Q: A tyrosine on one strand of the target meets both a helix and a strand of this minibinder. The target is a tRNA-splicing endonuclease subunit Sen15 domain-containing protein from Cantharellales.

Target sequence: MEGHPCVRDPLLELCIAHHVSYKYNDLQTVCARYPKHAQSLFQTYNDMIYVQQWVDVNVVEIAELSRAIVTGRKAADEPMRIVVPCSLSENLSIKWLNDVFQNCSPIPNEIWIGIVGDDSSMVYYKLSKGIVKPPM

Starting binder: MKKKSLEELILKLFKDLVKIKSDDIVFELEAEDDPLSVLLDGSDFSEEYIDEFVEKMRKAGLSEEFVEKIKEEFEKLQ

Predicted complex (target, then binder):
């Protein structure tokens, strides 16, 4: 640490500062593989498990997207959700959204985008594809 | 941060939707903690659509700065 403990890799510092477990080992490896998205992934994973207390939470790498997503259920009797950890600094686009839908297996009808704020708070947005419009 | 992040997300997607001008693109965006639902429809960029879109955003409490940015993007089509 060359005089500033968080300068080089703030997400790595967060991973070290939090309790390392068997789940944490897997997350740490995925964060290292996708460093551009590591902070949003880490914050989203921790929020889903420790703040929101979701169940069956899993990190899923999607090579085609060069990122990881997080799946989980809000409760045991709730449907599985796909959550894409994101930052507003990313170039989020319509093409990007289509790529997300097409590279999730099975292809979902809806996803959630988890956006991490500067205060480490999370906001989740549901994105649904396609609304059949009646003829005008 | 919550409304600002929503504004920024909508604006990012709207800007891209305007550039594509495809009638095959429809997304619905919903905030989990907010009853606001936003239809992103690449097939309908009439003044009537934009007026209704803007009014919905105002009623949901989104800023006038955001509304003006949306109007600016729409004017690029004209």

How do they fit together?

A: The structures and binding outcomes are all computed estimates, with nothing measured. The tyrosine is the target's Y125. The binder's first helix lies across it and target L88, I94 and L97, while its first strand pairs with the target backbone at K126, S128 and G130.

Q: The first trial puts the mutation K12I into the binder. What happens?

A: Predicted binding is about the same, so the start remains the working design. In the first helix, lysine rests on target L88 and hydrogen-bonds to the backbone of L88 and E90. Isoleucine touches target L92 instead, and binder L9 reaches L88, so new packing may offset the lost bonds.

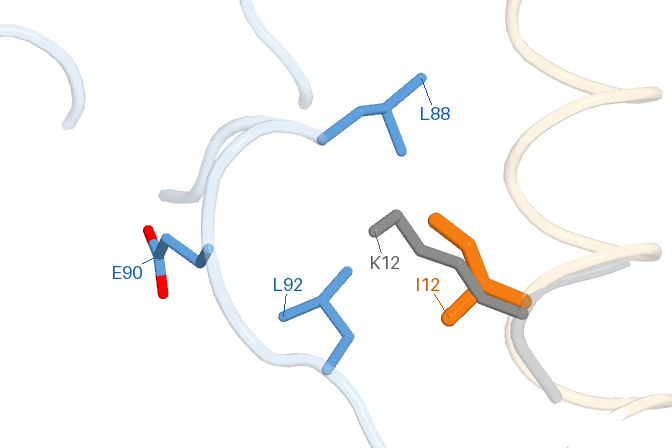
K12I beside target L88, E90 and L92, with the old side chain gray, the new one orange and target residues blue. Throughout, dashed lines are the polar contacts of just the one model drawn; a bond that most other predictions lack is treated as absent in the text.

Q: What about L13Q, F27R and D44E together?

A: Predicted binding is far weaker, and the variant cannot be placed reliably. Binder L13 in the helix and F27 in the strand both cover target I94 and L97, while loop residue D44 has no lasting contact. Polar groups probably suit that greasy patch poorly, though no mutation is isolated.

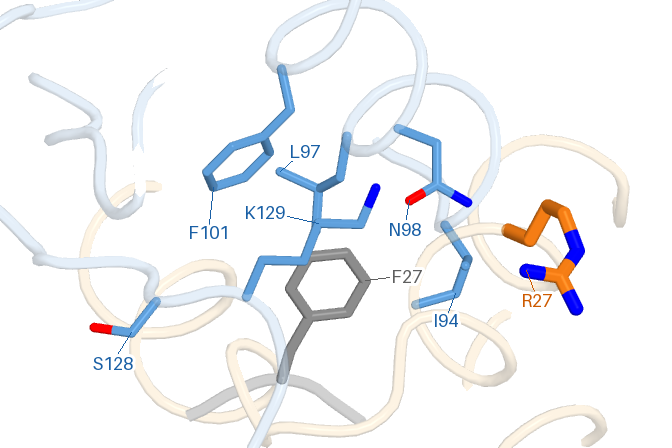
F27R laid onto the earlier pose, near target I94, L97 and F101.

Q: And K12Y, A31S and D41E?

A: This is expected to be a much weaker binder. Beforehand, K12 bonds to the target's L88 loop, A31 in the first strand touches target Y125, and D41 in the second forms a salt bridge with target K133. The variant has no dependable pose to show which change matters.

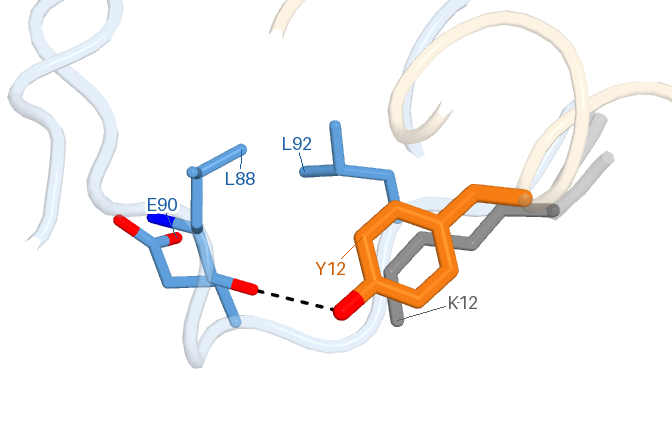
K12Y near target L88, E90 and L92.

Q: How do L6Y, F27L and E30V fare?

A: The variant is inferior by the score, and its placement is uncertain. Originally L6 sits on target Y125, F27 covers the hydrophobic patch, and E30 pairs with the charge of target K126. Valine cannot make that salt bridge, which is one possible cost.

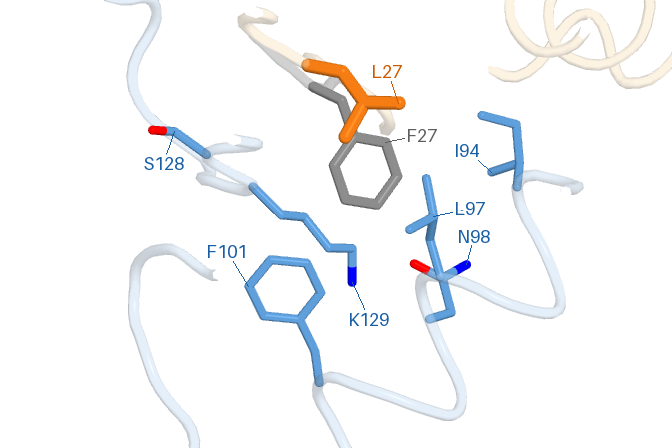
F27L among target I94, L97, F101 and K129.

Q: What comes of I20T, I25T and V26K?

A: The modelled interface improves, and this becomes the working design. Helix position 20 lets go of target I94, while T25 in the loop still touches it. V26 has a backbone bond to target G130, whereas K26 only grazes S128 through I131. These contacts don't explain the gain; perhaps polar side chains suit partly exposed positions.

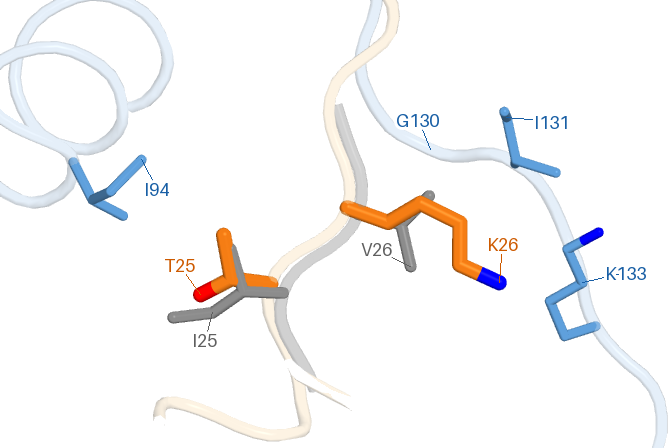
V26K and I25T near target I94, G130 and I131.

Q: What does S5I do?

A: Predicted binding is stronger, and the mutation is kept. Serine in the first helix hydrogen-bonds to target Y125; isoleucine instead nestles against L88, I115 and Y125. Filling this nonpolar corner seems worth more than the hydrogen bond.

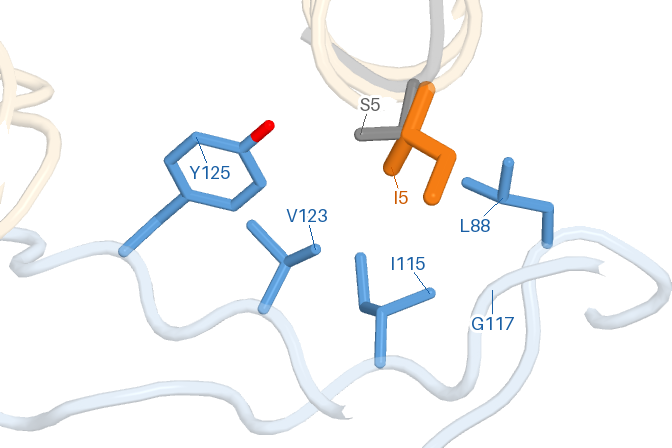
S5I among target L88, I115, V123 and Y125.

Q: And L13Y?

A: The modelled interface deteriorates sharply, so leucine stays. It lies against target S93 and L97, whereas tyrosine leaves both for I94. The larger ring and its hydroxyl probably fit poorly in the space leucine fills.

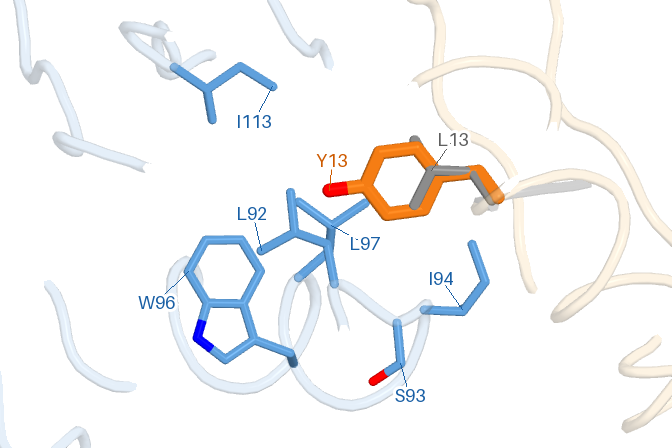
L13Y beside target S93, I94 and L97.

Q: How does L29F compare?

A: It is inferior by the score and is dropped. From the first strand, leucine touches target Y125 and L127; phenylalanine keeps only L127. Although binder L13 and F27 gain contacts, I5 loses its packing on Y125 and L6 its backbone bond to it. The ring may nudge the helix away from the tyrosine.

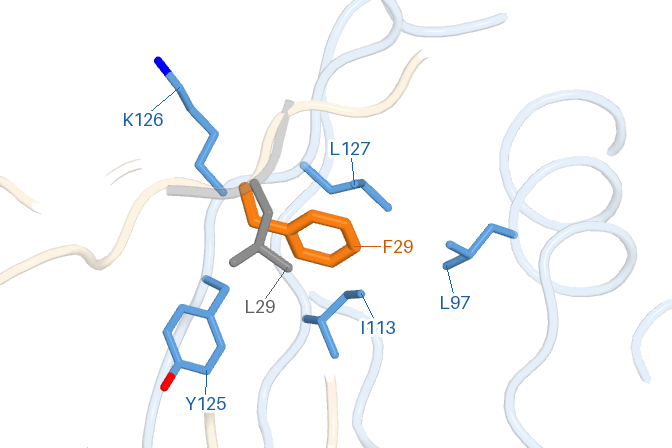
L29F near target I113, Y125 and L127.

Q: Suppose K2L, T25W and L29Y come together?

A: Predicted binding is much weaker. Position 2 still touches target V123. Tryptophan extends from target I94 across L97, N98 and F101, while binder F27 gives up I94 and F101 for L127. Y29 loses target L127, and K26 loses the backbone bond to G130 that it has in the working design. Tryptophan may compete with F27, but Y29 could also be responsible.

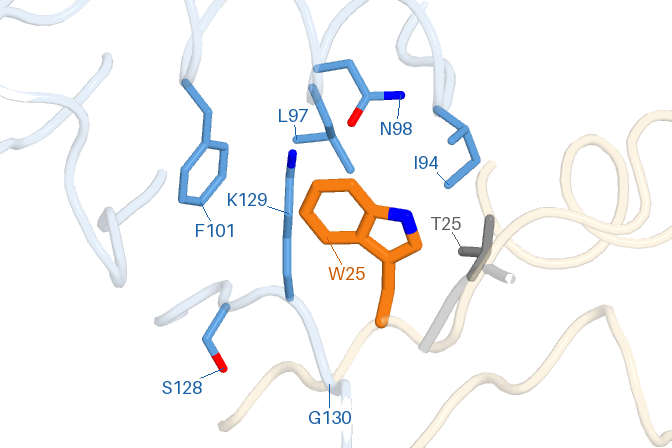
T25W near target I94, L97, N98 and F101, with the old binder laid onto the new pose.

Q: What follows from D16L, E28S and A31M?

A: The result is far inferior by the score. In the helix, D16 hydrogen-bonds to the backbone of target I94, where a target helix begins and an acidic cap would suit. Leucine packs there but cannot bond. S28 keeps the backbone bond to target S128 and M31 stays on Y125, while binder L9, K12 and L13 each lose some packing. Both the lost cap and methionine's bulk are plausible causes.

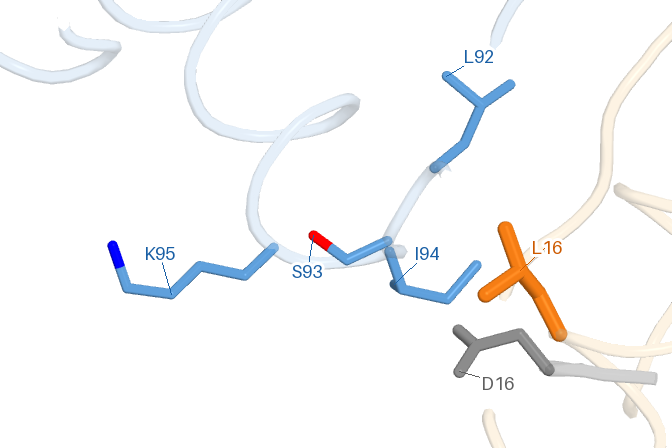
D16L beside target L92, S93 and I94.

Q: And the trial with I5R, E8Q and L29R?

A: A much weaker binder is expected, with no trustworthy pose. In the working design, I5 and L29 flank target Y125, and E8 rests on target L88. Burying arginines at those two hydrophobic sites is a likelier problem than the milder E8Q.

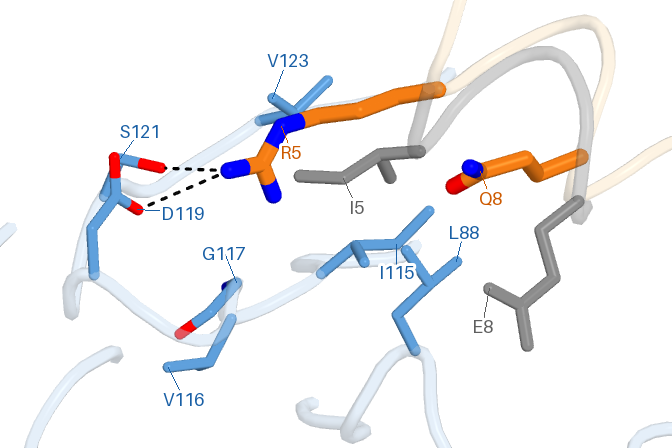
I5R and E8Q near target L88, I115 and V123.

Q: What about E8Y alone?

A: The modelled interface deteriorates, so E8 stays. Tyrosine still packs against target L88 and adds a hydrogen bond to its backbone. However, binder K12 loses both its bond and its packing there, and L9 leaves target I113. The new contact appears to displace existing ones.

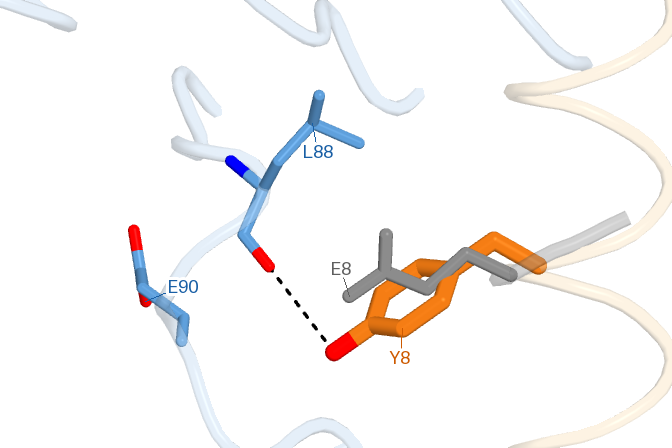
E8Y beside target L88 and E90.

Q: How does F27L do by itself?

A: Predicted binding is essentially unchanged, and F27 is retained. The ring spans target I94, L97, N98, F101 and K129, while leucine settles on L97 and L127. A smaller hydrophobic residue seems adequate. That points to L6Y or E30V in the earlier combination, although the surrounding design has since changed.

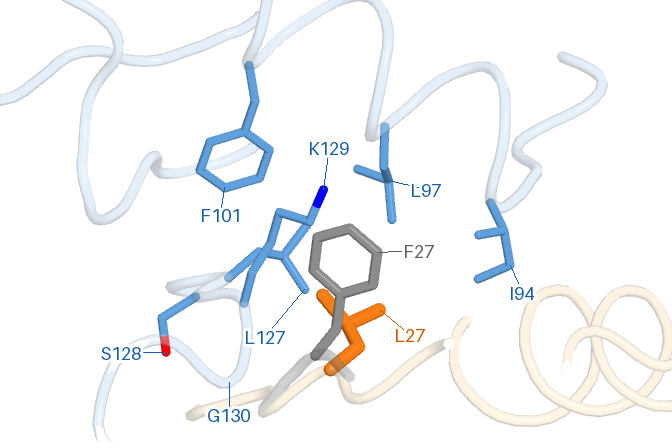
F27L near target I94, L97, F101 and L127.

Q: What happens with L6F, F27D and L29K?

A: Predicted binding is far weaker, and no pose is convincing. The original side chains cover target Y125, L127 and the patch around L97. Charges at 27 and 29 would have to shed water against a largely nonpolar surface, a likely penalty, though the effect of L6F cannot be separated.

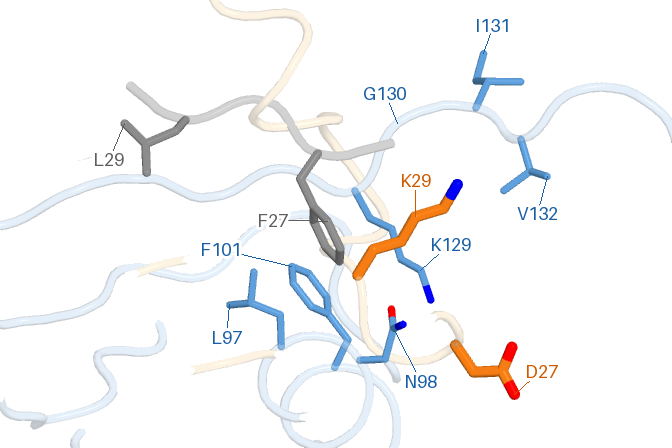
F27D and L29K laid onto the earlier pose, near target L97, F101 and K129.

Q: And A31S, F66A and E72K?

A: This variant is superior by the score, and all three join the working design. Serine touches target Y125 as alanine does, and positions 66 and 72, in the third helix, make no stable target contact before or after. Binder E32 loses its backbone bond to target Y124, so the contacts leave the gain unexplained.

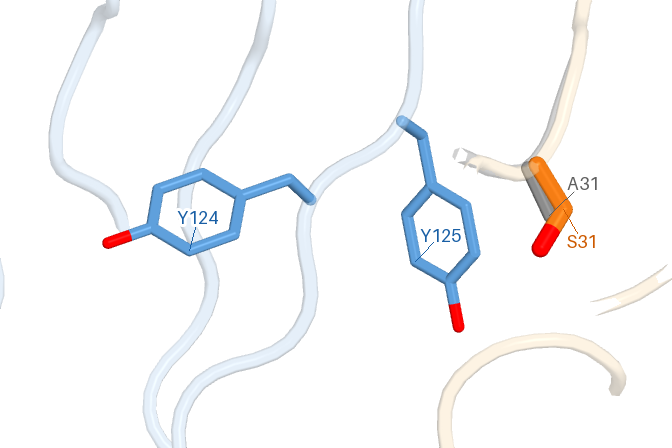
A31S beside target Y124 and Y125.

Q: What does P35K bring?

A: It is expected to be a stronger binder and is carried forward. Neither residue at this second-strand position steadily touches the target, and binder E32 loses its salt bridges to target K74 and R81. The contacts offer no reason, but replacing proline restores a backbone NH and may favor the strand.

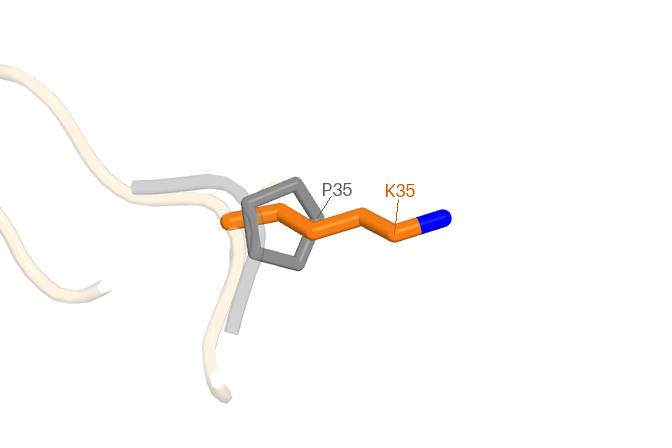
P35K, with no target residue close enough to be drawn.

Q: How about D23P, L39I and E55K?

A: Predicted binding holds about level, so the working design stands. These positions lie in a loop, the second strand and the second helix, and none engages the target consistently in either form. Binder K2 slips off target V123 at no evident cost.

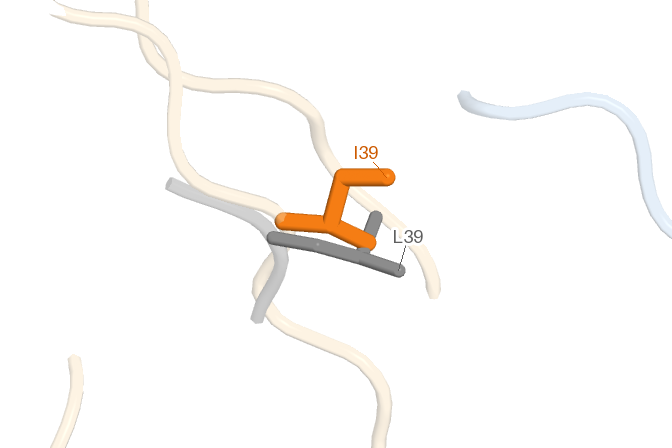
L39I, with no target residue near enough to show.

Q: Which design is best overall?

A: The one carrying S5I, I20T, I25T, V26K, A31S, P35K, F66A and E72K. Its predicted binding is far stronger than the start's, and its interface is modelled with confidence.

Final binder: MKKKILEELILKLFKDLVKTKSDDTKFELESEDDKLSVLLDGSDFSEEYIDEFVEKMRKAGLSEEAVEKIKKEFEKLQ

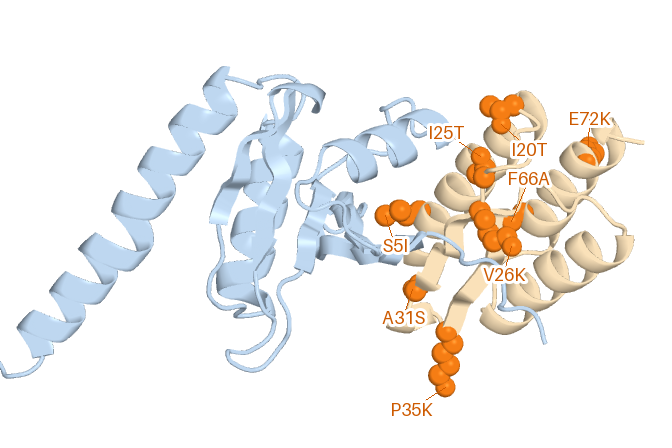
The final complex, with the target pale blue, the binder pale orange and side chains that differ from the start as orange spheres.

Q: What does this target want from a binder?

A: The predictions favor a helix and a strand sharing a hydrophobic face, with binder positions 26, 28 and 30 pairing with the target backbone. Around target Y125, they favor aliphatic side chains: isoleucine at 5 and leucine at 29, alongside L6 and L9. Near target L97, they favor leucine at 13 and phenylalanine or leucine at 27.

At the edges, the best design keeps D16 bonded to the backbone of target I94 and E30 paired with target K126, though neither is tested alone. Position 12 accepts lysine or isoleucine, and away from the interface lysine is preferred to proline at 35. The predictions argue against the aromatic replacements tried at 8, 13 and 29 and, from combined mutations only, against charges at 5, 27 and 29.